Designing a nanobody against a Pseudomonas acyl carrier protein

The chemical problem at this site is one of mixed character: methionines and leucines share a largely helical surface with charged side chains. A binder has to cover greasy atoms without cutting charges off from water or a partner. The target is a Pseudomonas acyl carrier protein, possibly one domain of it, and the binder is a nanobody (VHH). Nothing here is measured in a laboratory; every structure and outcome is a computed prediction.

Target sequence: MNRNEIQQHVFNTIGRILVDKSEIHEDSSFKDLMLDEDDVNELFKQLQDDYGFEFPAAVKLRAVEKPEELILPMLVDLILMLKKDQPKRSGEKTEGTSKE

Starting nanobody: QVQLVETGGGLVQAGGSLRLSCAASGNIFDLLLMGWFRQAPGKQRELVAAIIGEDIIFYADSVKGRFTISRDNTKGSVYLQMNSLKPEDTAVYYCAAIALDPDGVTELYWGRGTQVTVSS

Computed backbone of the complex, before any changes:
């Protein structure tokens, strides 16, 4: 999955979470998006489920405590770095296991 | 354009230590993340350690307590002190960085890698 696909998926995920339709720009910070703690937790949970990895707990904490320091390009690059390049045959661990 | 250059790899006996260094150069406004990945033959690349900003540090479970990541902001450098090395630490180690340029553009960069070999 290339960076543009990850970026678009991140934008789509945020769009589903934001009820009041804050504008999403390519360089938005978590502060610009006005994500509260529940929104941040939901966003990270969905991205972890979708890409099959866990963000470090310190990243999630920083997103809540200093949201101006986490911008969308950094989040996209973090996913690109942390996702595993695995065959699709493997099931990914989630609270509800997906199998094919 | 940003370049990452790793140094410090080599051959060491089990229980020994190595220190890896990585220097970033180029058109950099800020280094948002620096870190180390490794890839053993026949295995996928895995995260070893990363520093996000100046104070968020992550380690893979397999290296906690043995490896220490640090950063020198004045040199744009990241270091990995590897102690109590085991044969299973044998891999090519890659420096990675997320860099912000003065125009506000972020990109992910990788170094060429440095070989670490731990013999029993």
């Amino acid at each position: 999955m290339n960076r543009n696909e990850i970026q678009q998926h991140v934008f789509n995920t945020i769009g589903r979470i934001l009820v009041d339709k804050s504008e999403i720009h390519e360089d938005s910070s978590f502060k610009d998006l006005m994500l509260d703690e529940d929104d941040v937790n939901e966003l990270f949970k969905q991205l972890q489920d979708d890409y099959g990895f866990e963000f470090p707990a310190a990243v999630k904490l920083r997103a809540v405590e200093k949201p101006e320091e986490l911008i969308l390009p950094m989040l996209v690059d973090l996913i690109l770095m942390l996702k595993k390049d695995q065959p699709k045959r493997s099931g990914e661990k989630t609270e509800g296991t997906s199998k094919e | 354009q940003v370049q990452l250059v790793e140094t410090g790899g080599g051959l060491v006996q089990a229980g020994g230590s190595l220190r890896l260094s990585c220097a970033a150069s180029g058109n950099i406004f800020d280094l948002l993340l620096m870190g180390w990945f490794r890839q053993a033959p026949g295995k996928q690349r895995e995260l070893v350690a990363a520093i996000i900003g100046e104070d968020i540090i992550f380690y893979a479970d397999s290296v906690k307590g043995r490896f220490t990541i640090s950063r020198d902001n004045t040199k744009g450098s990241v270091y990995l002190q590897m102690n109590s090395l085991k044969p299973e630490d044998t891999a090519v180690y890659y420096c990675a960085a997320i860099a912000l340029d003065p125009d506000g553009v972020t990109e992910l960069y990788w170094g060429r890698g440095t070989q670490v070999t731990v013999s029993s």

Numbering runs sequentially along each chain rather than following an antibody scheme. Each mutant is made from, and compared with, the best design so far, called the working design. The starting nanobody cannot be placed on the target with confidence.

Mutant 1. L33F, in CDR1, improves the modelled interface. The binder now has a defined pose, with F33 lying against the target's L78 and M81. The broad ring probably covers these nonpolar side chains more fully than leucine can. This becomes the working design.

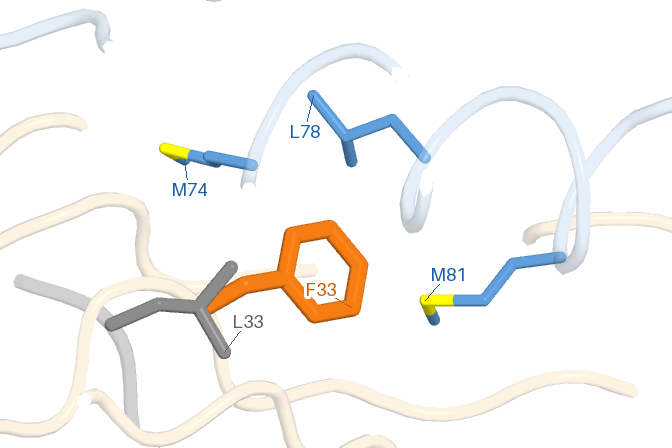
L33F beside target M74, L78 and M81, with the old side chain gray, the new one orange and the target's residues blue. Throughout, dashed lines are the polar contacts of just the one model drawn; the discussion ignores those that don't recur across predictions.

Mutant 2. I98V, in CDR3, gives a much poorer predicted binder. I98 rests on target D77, L78 and M81, whereas the valine version has no reliable pose. Valine is only one carbon smaller, which suggests that this spot needs isoleucine's full reach.

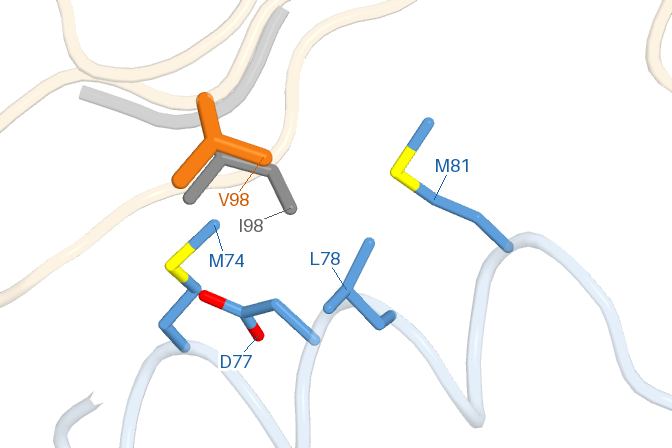
I98V laid onto the earlier design's pose, with target M74, D77, L78 and M81.

Mutant 3. With E54Y, in CDR2, the modelled interface deteriorates. Neither side chain holds a lasting contact, but the binder shifts. Its D55 gains a salt bridge to target R62, while its Q44 leaves target K84 and its I52 leaves R62. The cost appears to be indirect.

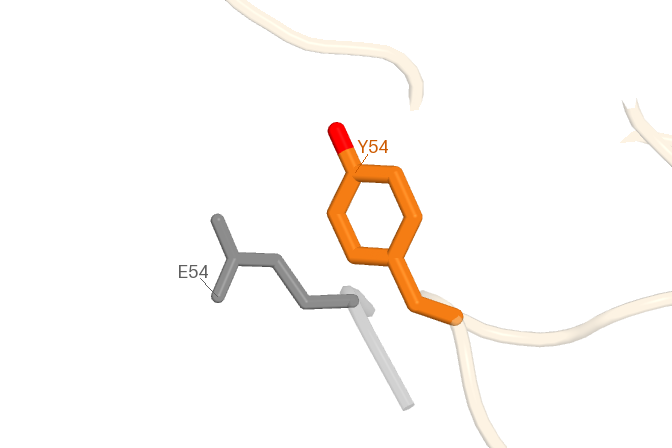
Close-up of E54Y, with no target residue near enough to draw.

Mutant 4. I57Y, also in CDR2, leaves predicted binding about level. The pose moves, but tyrosine only grazes target A58, as isoleucine does, so the ring seems to find little to cover. I57 stays.

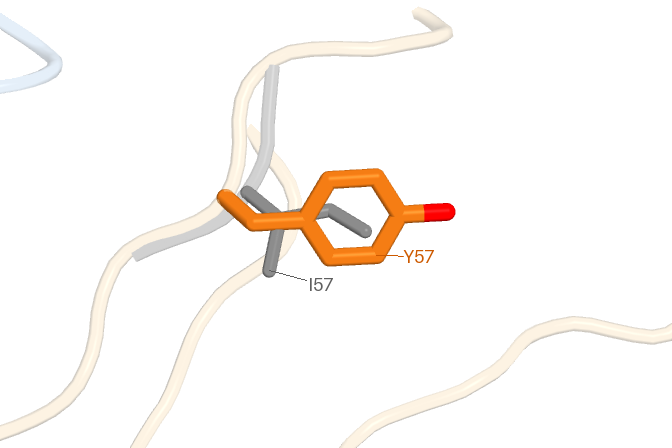
Close-up of I57Y, with no target residue within drawing range.

Mutant 5. Y109F, in CDR3, makes little difference to the modelled interface. The pose shifts and a faint touch on T97, near the target's C-terminus, disappears. The hydroxyl looks dispensable, but the change is not kept.

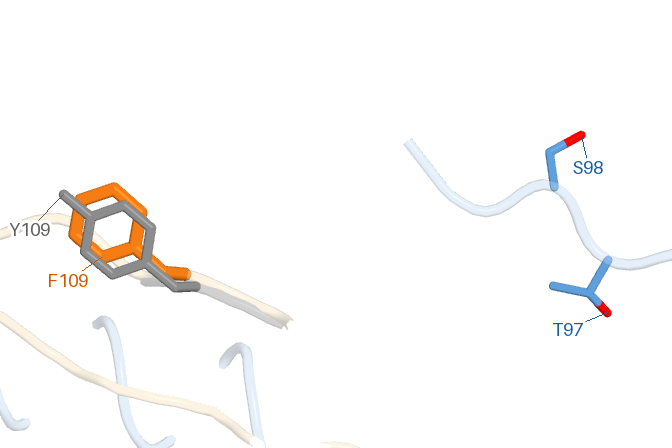
Y109F with target T97 and S98.

Mutant 6. I98L makes the modelled interface deteriorate sharply. The packing on target D77, L78 and M81 gives way to an uncertain pose. Leucine matches isoleucine in size but branches one carbon further out, so shape probably matters here as well as bulk.

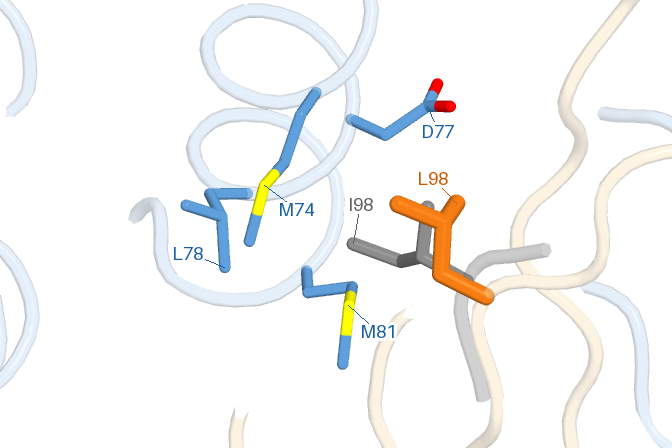
I98L laid onto the earlier design's pose, with target M74, D77, L78 and M81.

Mutant 7. I52F+F58P+I98V is a poorer predicted binder. Three packing residues are replaced at once: I52 on target A58 and R62, F58 on target P56, and I98 on target D77, L78 and M81. No dependable pose remains. I98V is harmful alone, so the two CDR2 changes cannot be judged separately.

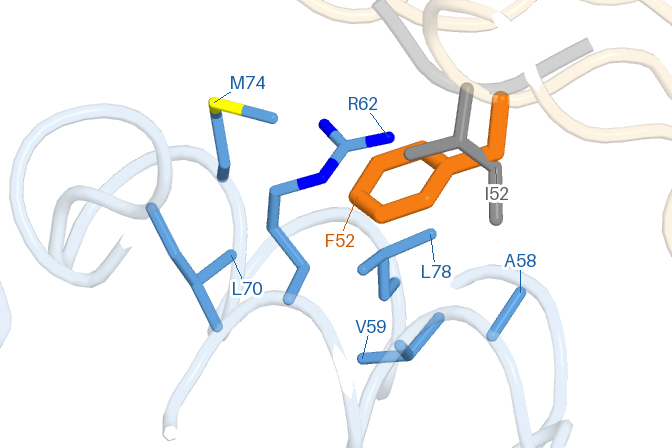
I52F with target A58, V59, R62, L70, M74 and L78.

Mutant 8. I56L, in CDR2, yields a better predicted binder. Both side chains lie against target A58 and R62; the pose shifts, and the binder's I52 loses R62. These contacts do not explain the gain, though leucine may sit more comfortably along the arginine's hydrocarbon stem. L56 joins the working design.

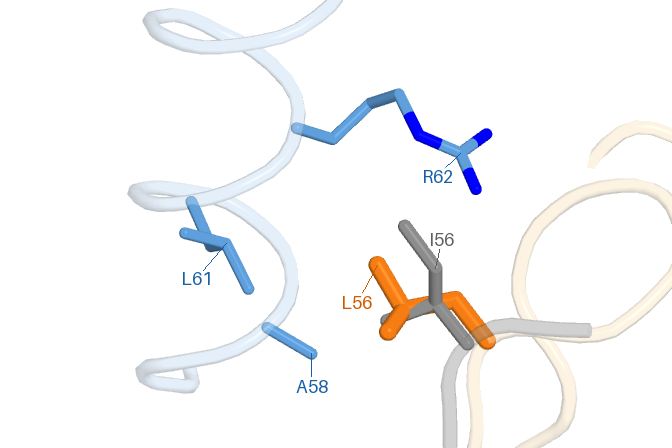
I56L with target A58, L61 and R62.

Mutant 9. On reverting with F33L, the modelled interface deteriorates. Leucine keeps target M81 but loses L78. As the binder shifts, its L47 leaves target P56 and its I52 trades target A58 and V59 for M74. New contacts from binder D55 to target K66 and binder F58 to target V59 do not compensate. The ring seems to steady the whole pose.

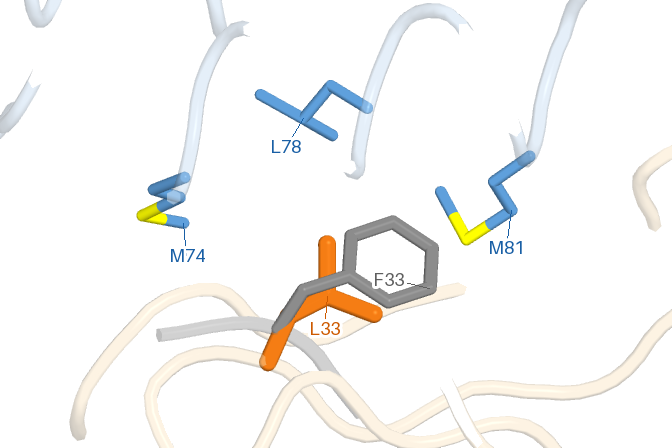
F33L, with the old binder laid onto the new pose, beside target M74, L78 and M81.

Mutant 10. L31I+E54N+E107G improves the modelled interface. Binder positions 31 and 54 make no persistent contact before or after, and 107 only brushes target D77. The gains are in CDR2: I52 regains target R62, D55 forms a salt bridge with target K66, and L56 reaches target L61. Removing an acid near D77 may ease repulsion, but no single change can be credited. All three are carried forward.

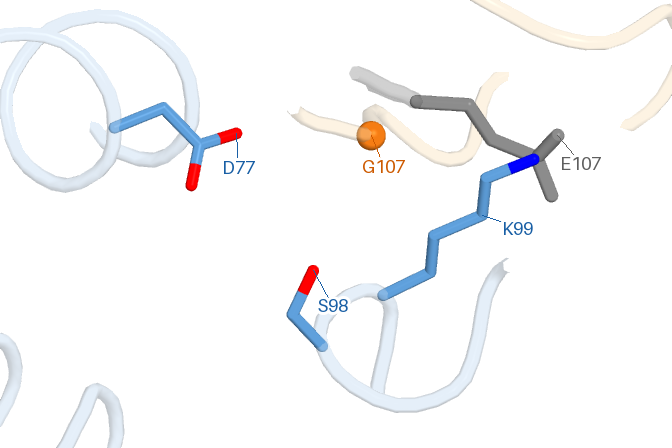
E107G with target D77, S98 and K99.

Mutant 11. V105Y, in CDR3, is neither a better nor a poorer predicted binder. Valine has no regular partner and tyrosine merely skims the target's terminal E100, probably too little to matter. V105 remains.

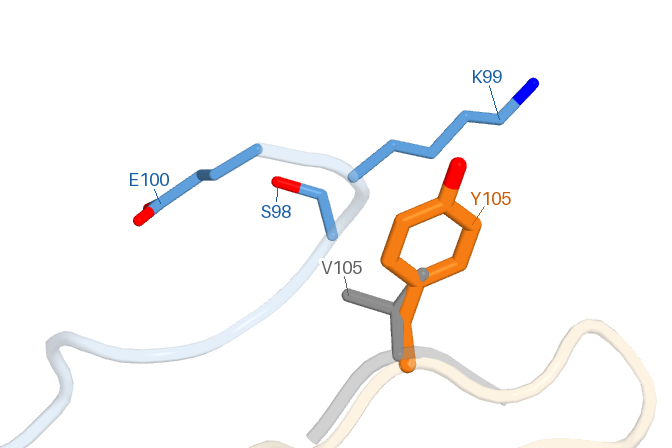
V105Y with target S98, K99 and E100.

Mutant 12. L32S, in CDR1, produces a far poorer predicted binder. Serine still meets target M74, but presumably covers much less of it than leucine. The pose shifts, binder I52 loses target R62, and a new hydrogen bond from binder R45 to the backbone of target M81 does not make up the loss.

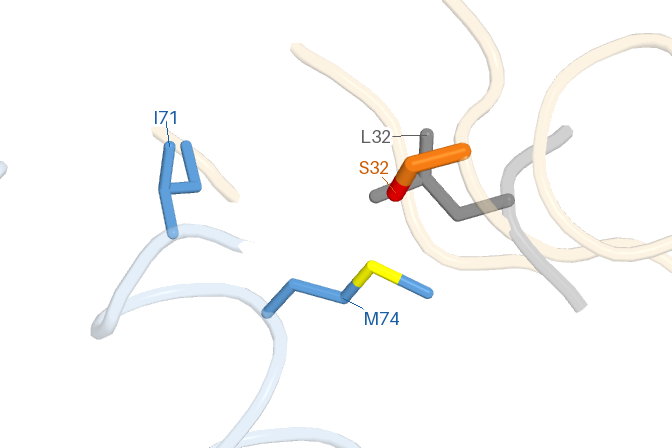
L32S with target I71 and M74.

Mutant 13. With L32S+I52F+G53E, the modelled interface deteriorates badly. The binder adopts a different pose, in which S32 exchanges packing on target M74 for a hydrogen bond to D77. Position 52 moves from target A58, V59 and R62 to M74 and L78, and position 53 loses its light touch on R62. L32S alone is very costly, so the other changes' share is unknown.

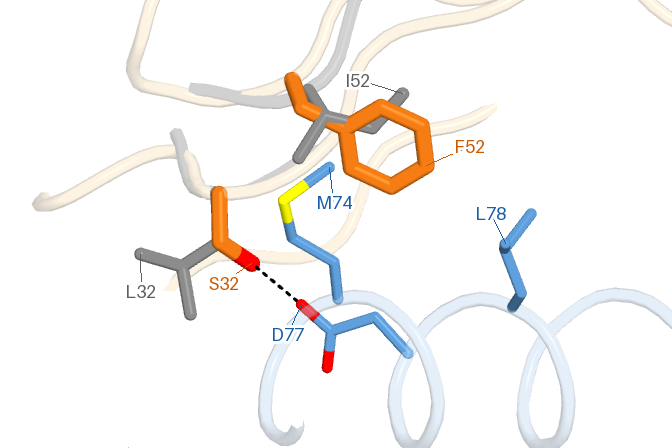
I52F and L32S, with the old binder laid onto the new pose, beside target M74, D77 and L78.

Mutant 14. D101F, in CDR3, is a better predicted binder. Neither residue engages the target consistently, and binder I98 even loses target M81, so the contacts offer no explanation. An effect on the loop's own shape is possible. F101 enters the working design.

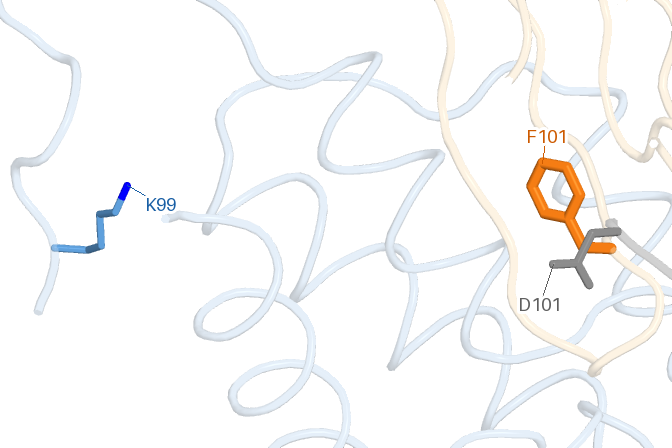
D101F with target K99.

Mutant 15. I98V, tried on this newer background, again makes the modelled interface deteriorate, though less severely. The pose survives, but valine lies on target M74 and D77 instead of D77 and L78. Lost reach to L78 is the likely cost.

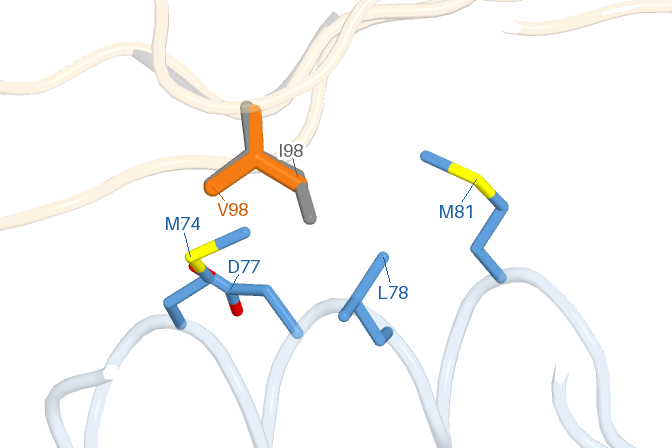
I98V with target M74, D77, L78 and M81.

Mutant 16. P102L, in CDR3, leaves the modelled interface essentially unchanged. Neither residue settles against the target, so the added hydrocarbon apparently has nothing to meet. P102 stays.

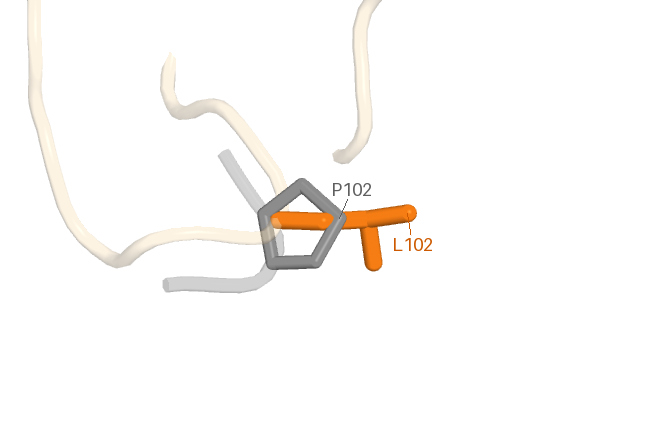
Close-up of P102L, with no target residue close enough to show.

Mutant 17. I98S is a much poorer predicted binder. Serine touches and hydrogen-bonds to target D77 but gives up L78. The binder slides: its F33 picks up target M74 and D77, its I52 swaps target A58 for L78, and its framework residues F37 and L47 lose target L82 and P56. A hydrogen bond seems a poor substitute for isoleucine's nonpolar fit.

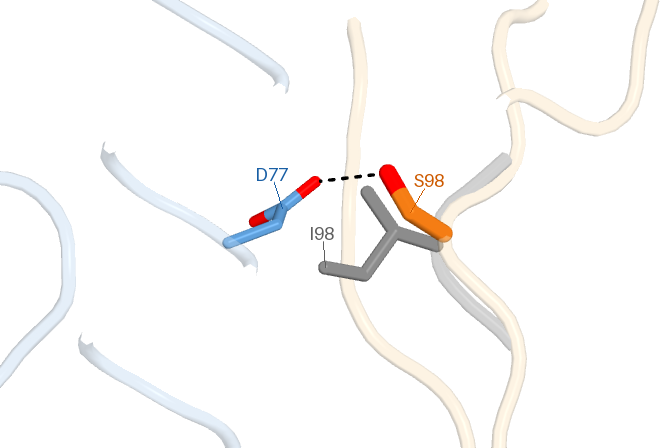
I98S, with the old binder laid onto the new pose, beside target D77.

Mutant 18. Under L32S+F33L+F101I, the modelled interface deteriorates. S32 leaves target M74 to hydrogen-bond with D77, L33 retains target L78 and M81, and position 101 remains unengaged. In the shifted pose, binder L47 loses target P56, I52 trades target A58 and V59 for L78, F58 gains target V59, and D55 nears the like-charged target E69. Both CDR1 changes hurt individually, so F101I cannot be assessed.

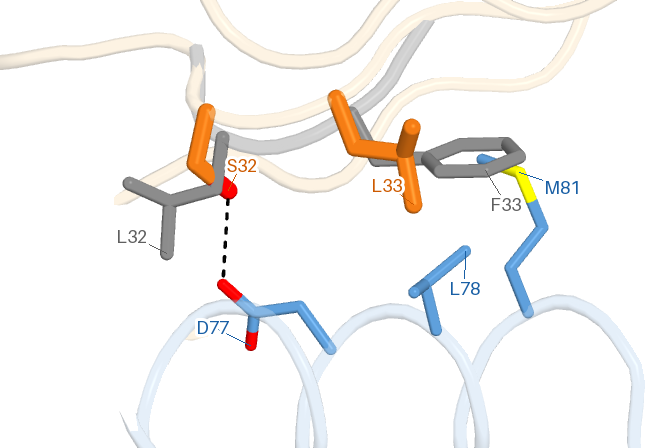
F33L and L32S, with the old binder laid onto the new pose, beside target D77, L78 and M81.

Mutant 19. D55R, in CDR2, gives a poorer predicted binder. Aspartate forms salt bridges with target R62 and K66, whereas arginine only grazes R62. Losing both bridges and bringing positive charge to a basic patch probably accounts for the decline.

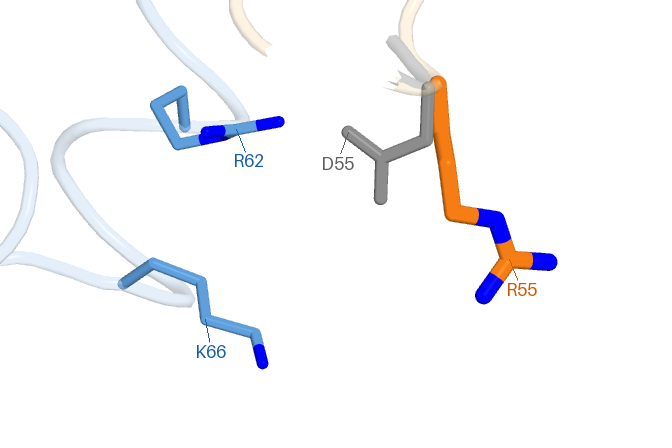
D55R with target R62 and K66.

The best design overall is mutant 14, which carries L31I+L33F+E54N+I56L+D101F+E107G. It is a far better predicted binder than the start, and its interface is modelled with confidence.

Final nanobody: QVQLVETGGGLVQAGGSLRLSCAASGNIFDILFMGWFRQAPGKQRELVAAIIGNDLIFYADSVKGRFTISRDNTKGSVYLQMNSLKPEDTAVYYCAAIALFPDGVTGLYWGRGTQVTVSS

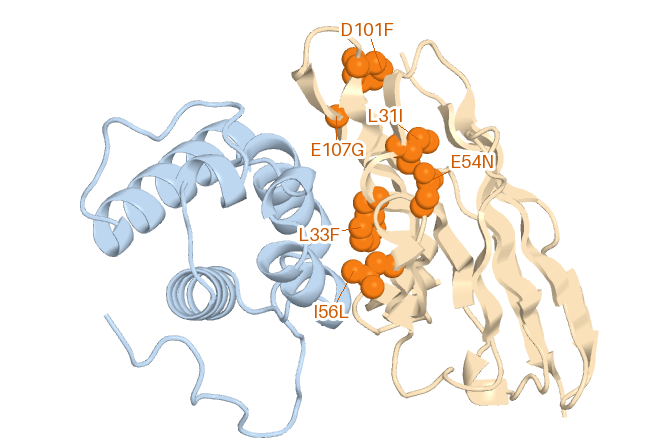
The whole final complex, with the target pale blue, the binder pale orange and side chains that differ from the start as orange spheres.

The predictions favor close nonpolar cover of the target's M74, L78 and M81, with leucine at binder position 32, phenylalanine at 33 and isoleucine at 98. The binder's F37, L108 and W110 add cover around target M81, and its T106 hydrogen-bonds to target R3, D77 and the backbone of P73, although none of these four is varied here.

On the neighboring patch, the models favor leucine at binder 56 against target A58, L61 and R62, and aspartate at 55 facing target R62 and K66. Binder I52 lies on target A58, V59 and R62, and binder L47 and F58 on target P56, but none is tested alone. F101 and the trio of I31, N54 and G107 are also favored, for less clear reasons.

The predictions argue against shrinking binder positions 32, 33 or 98, rebranching 98, or trading their packing for a serine hydrogen bond to target D77. They also disfavor arginine at binder 55 and tyrosine at 54, while the changes tried at 57, 102, 105 and 109 offer no predicted gain.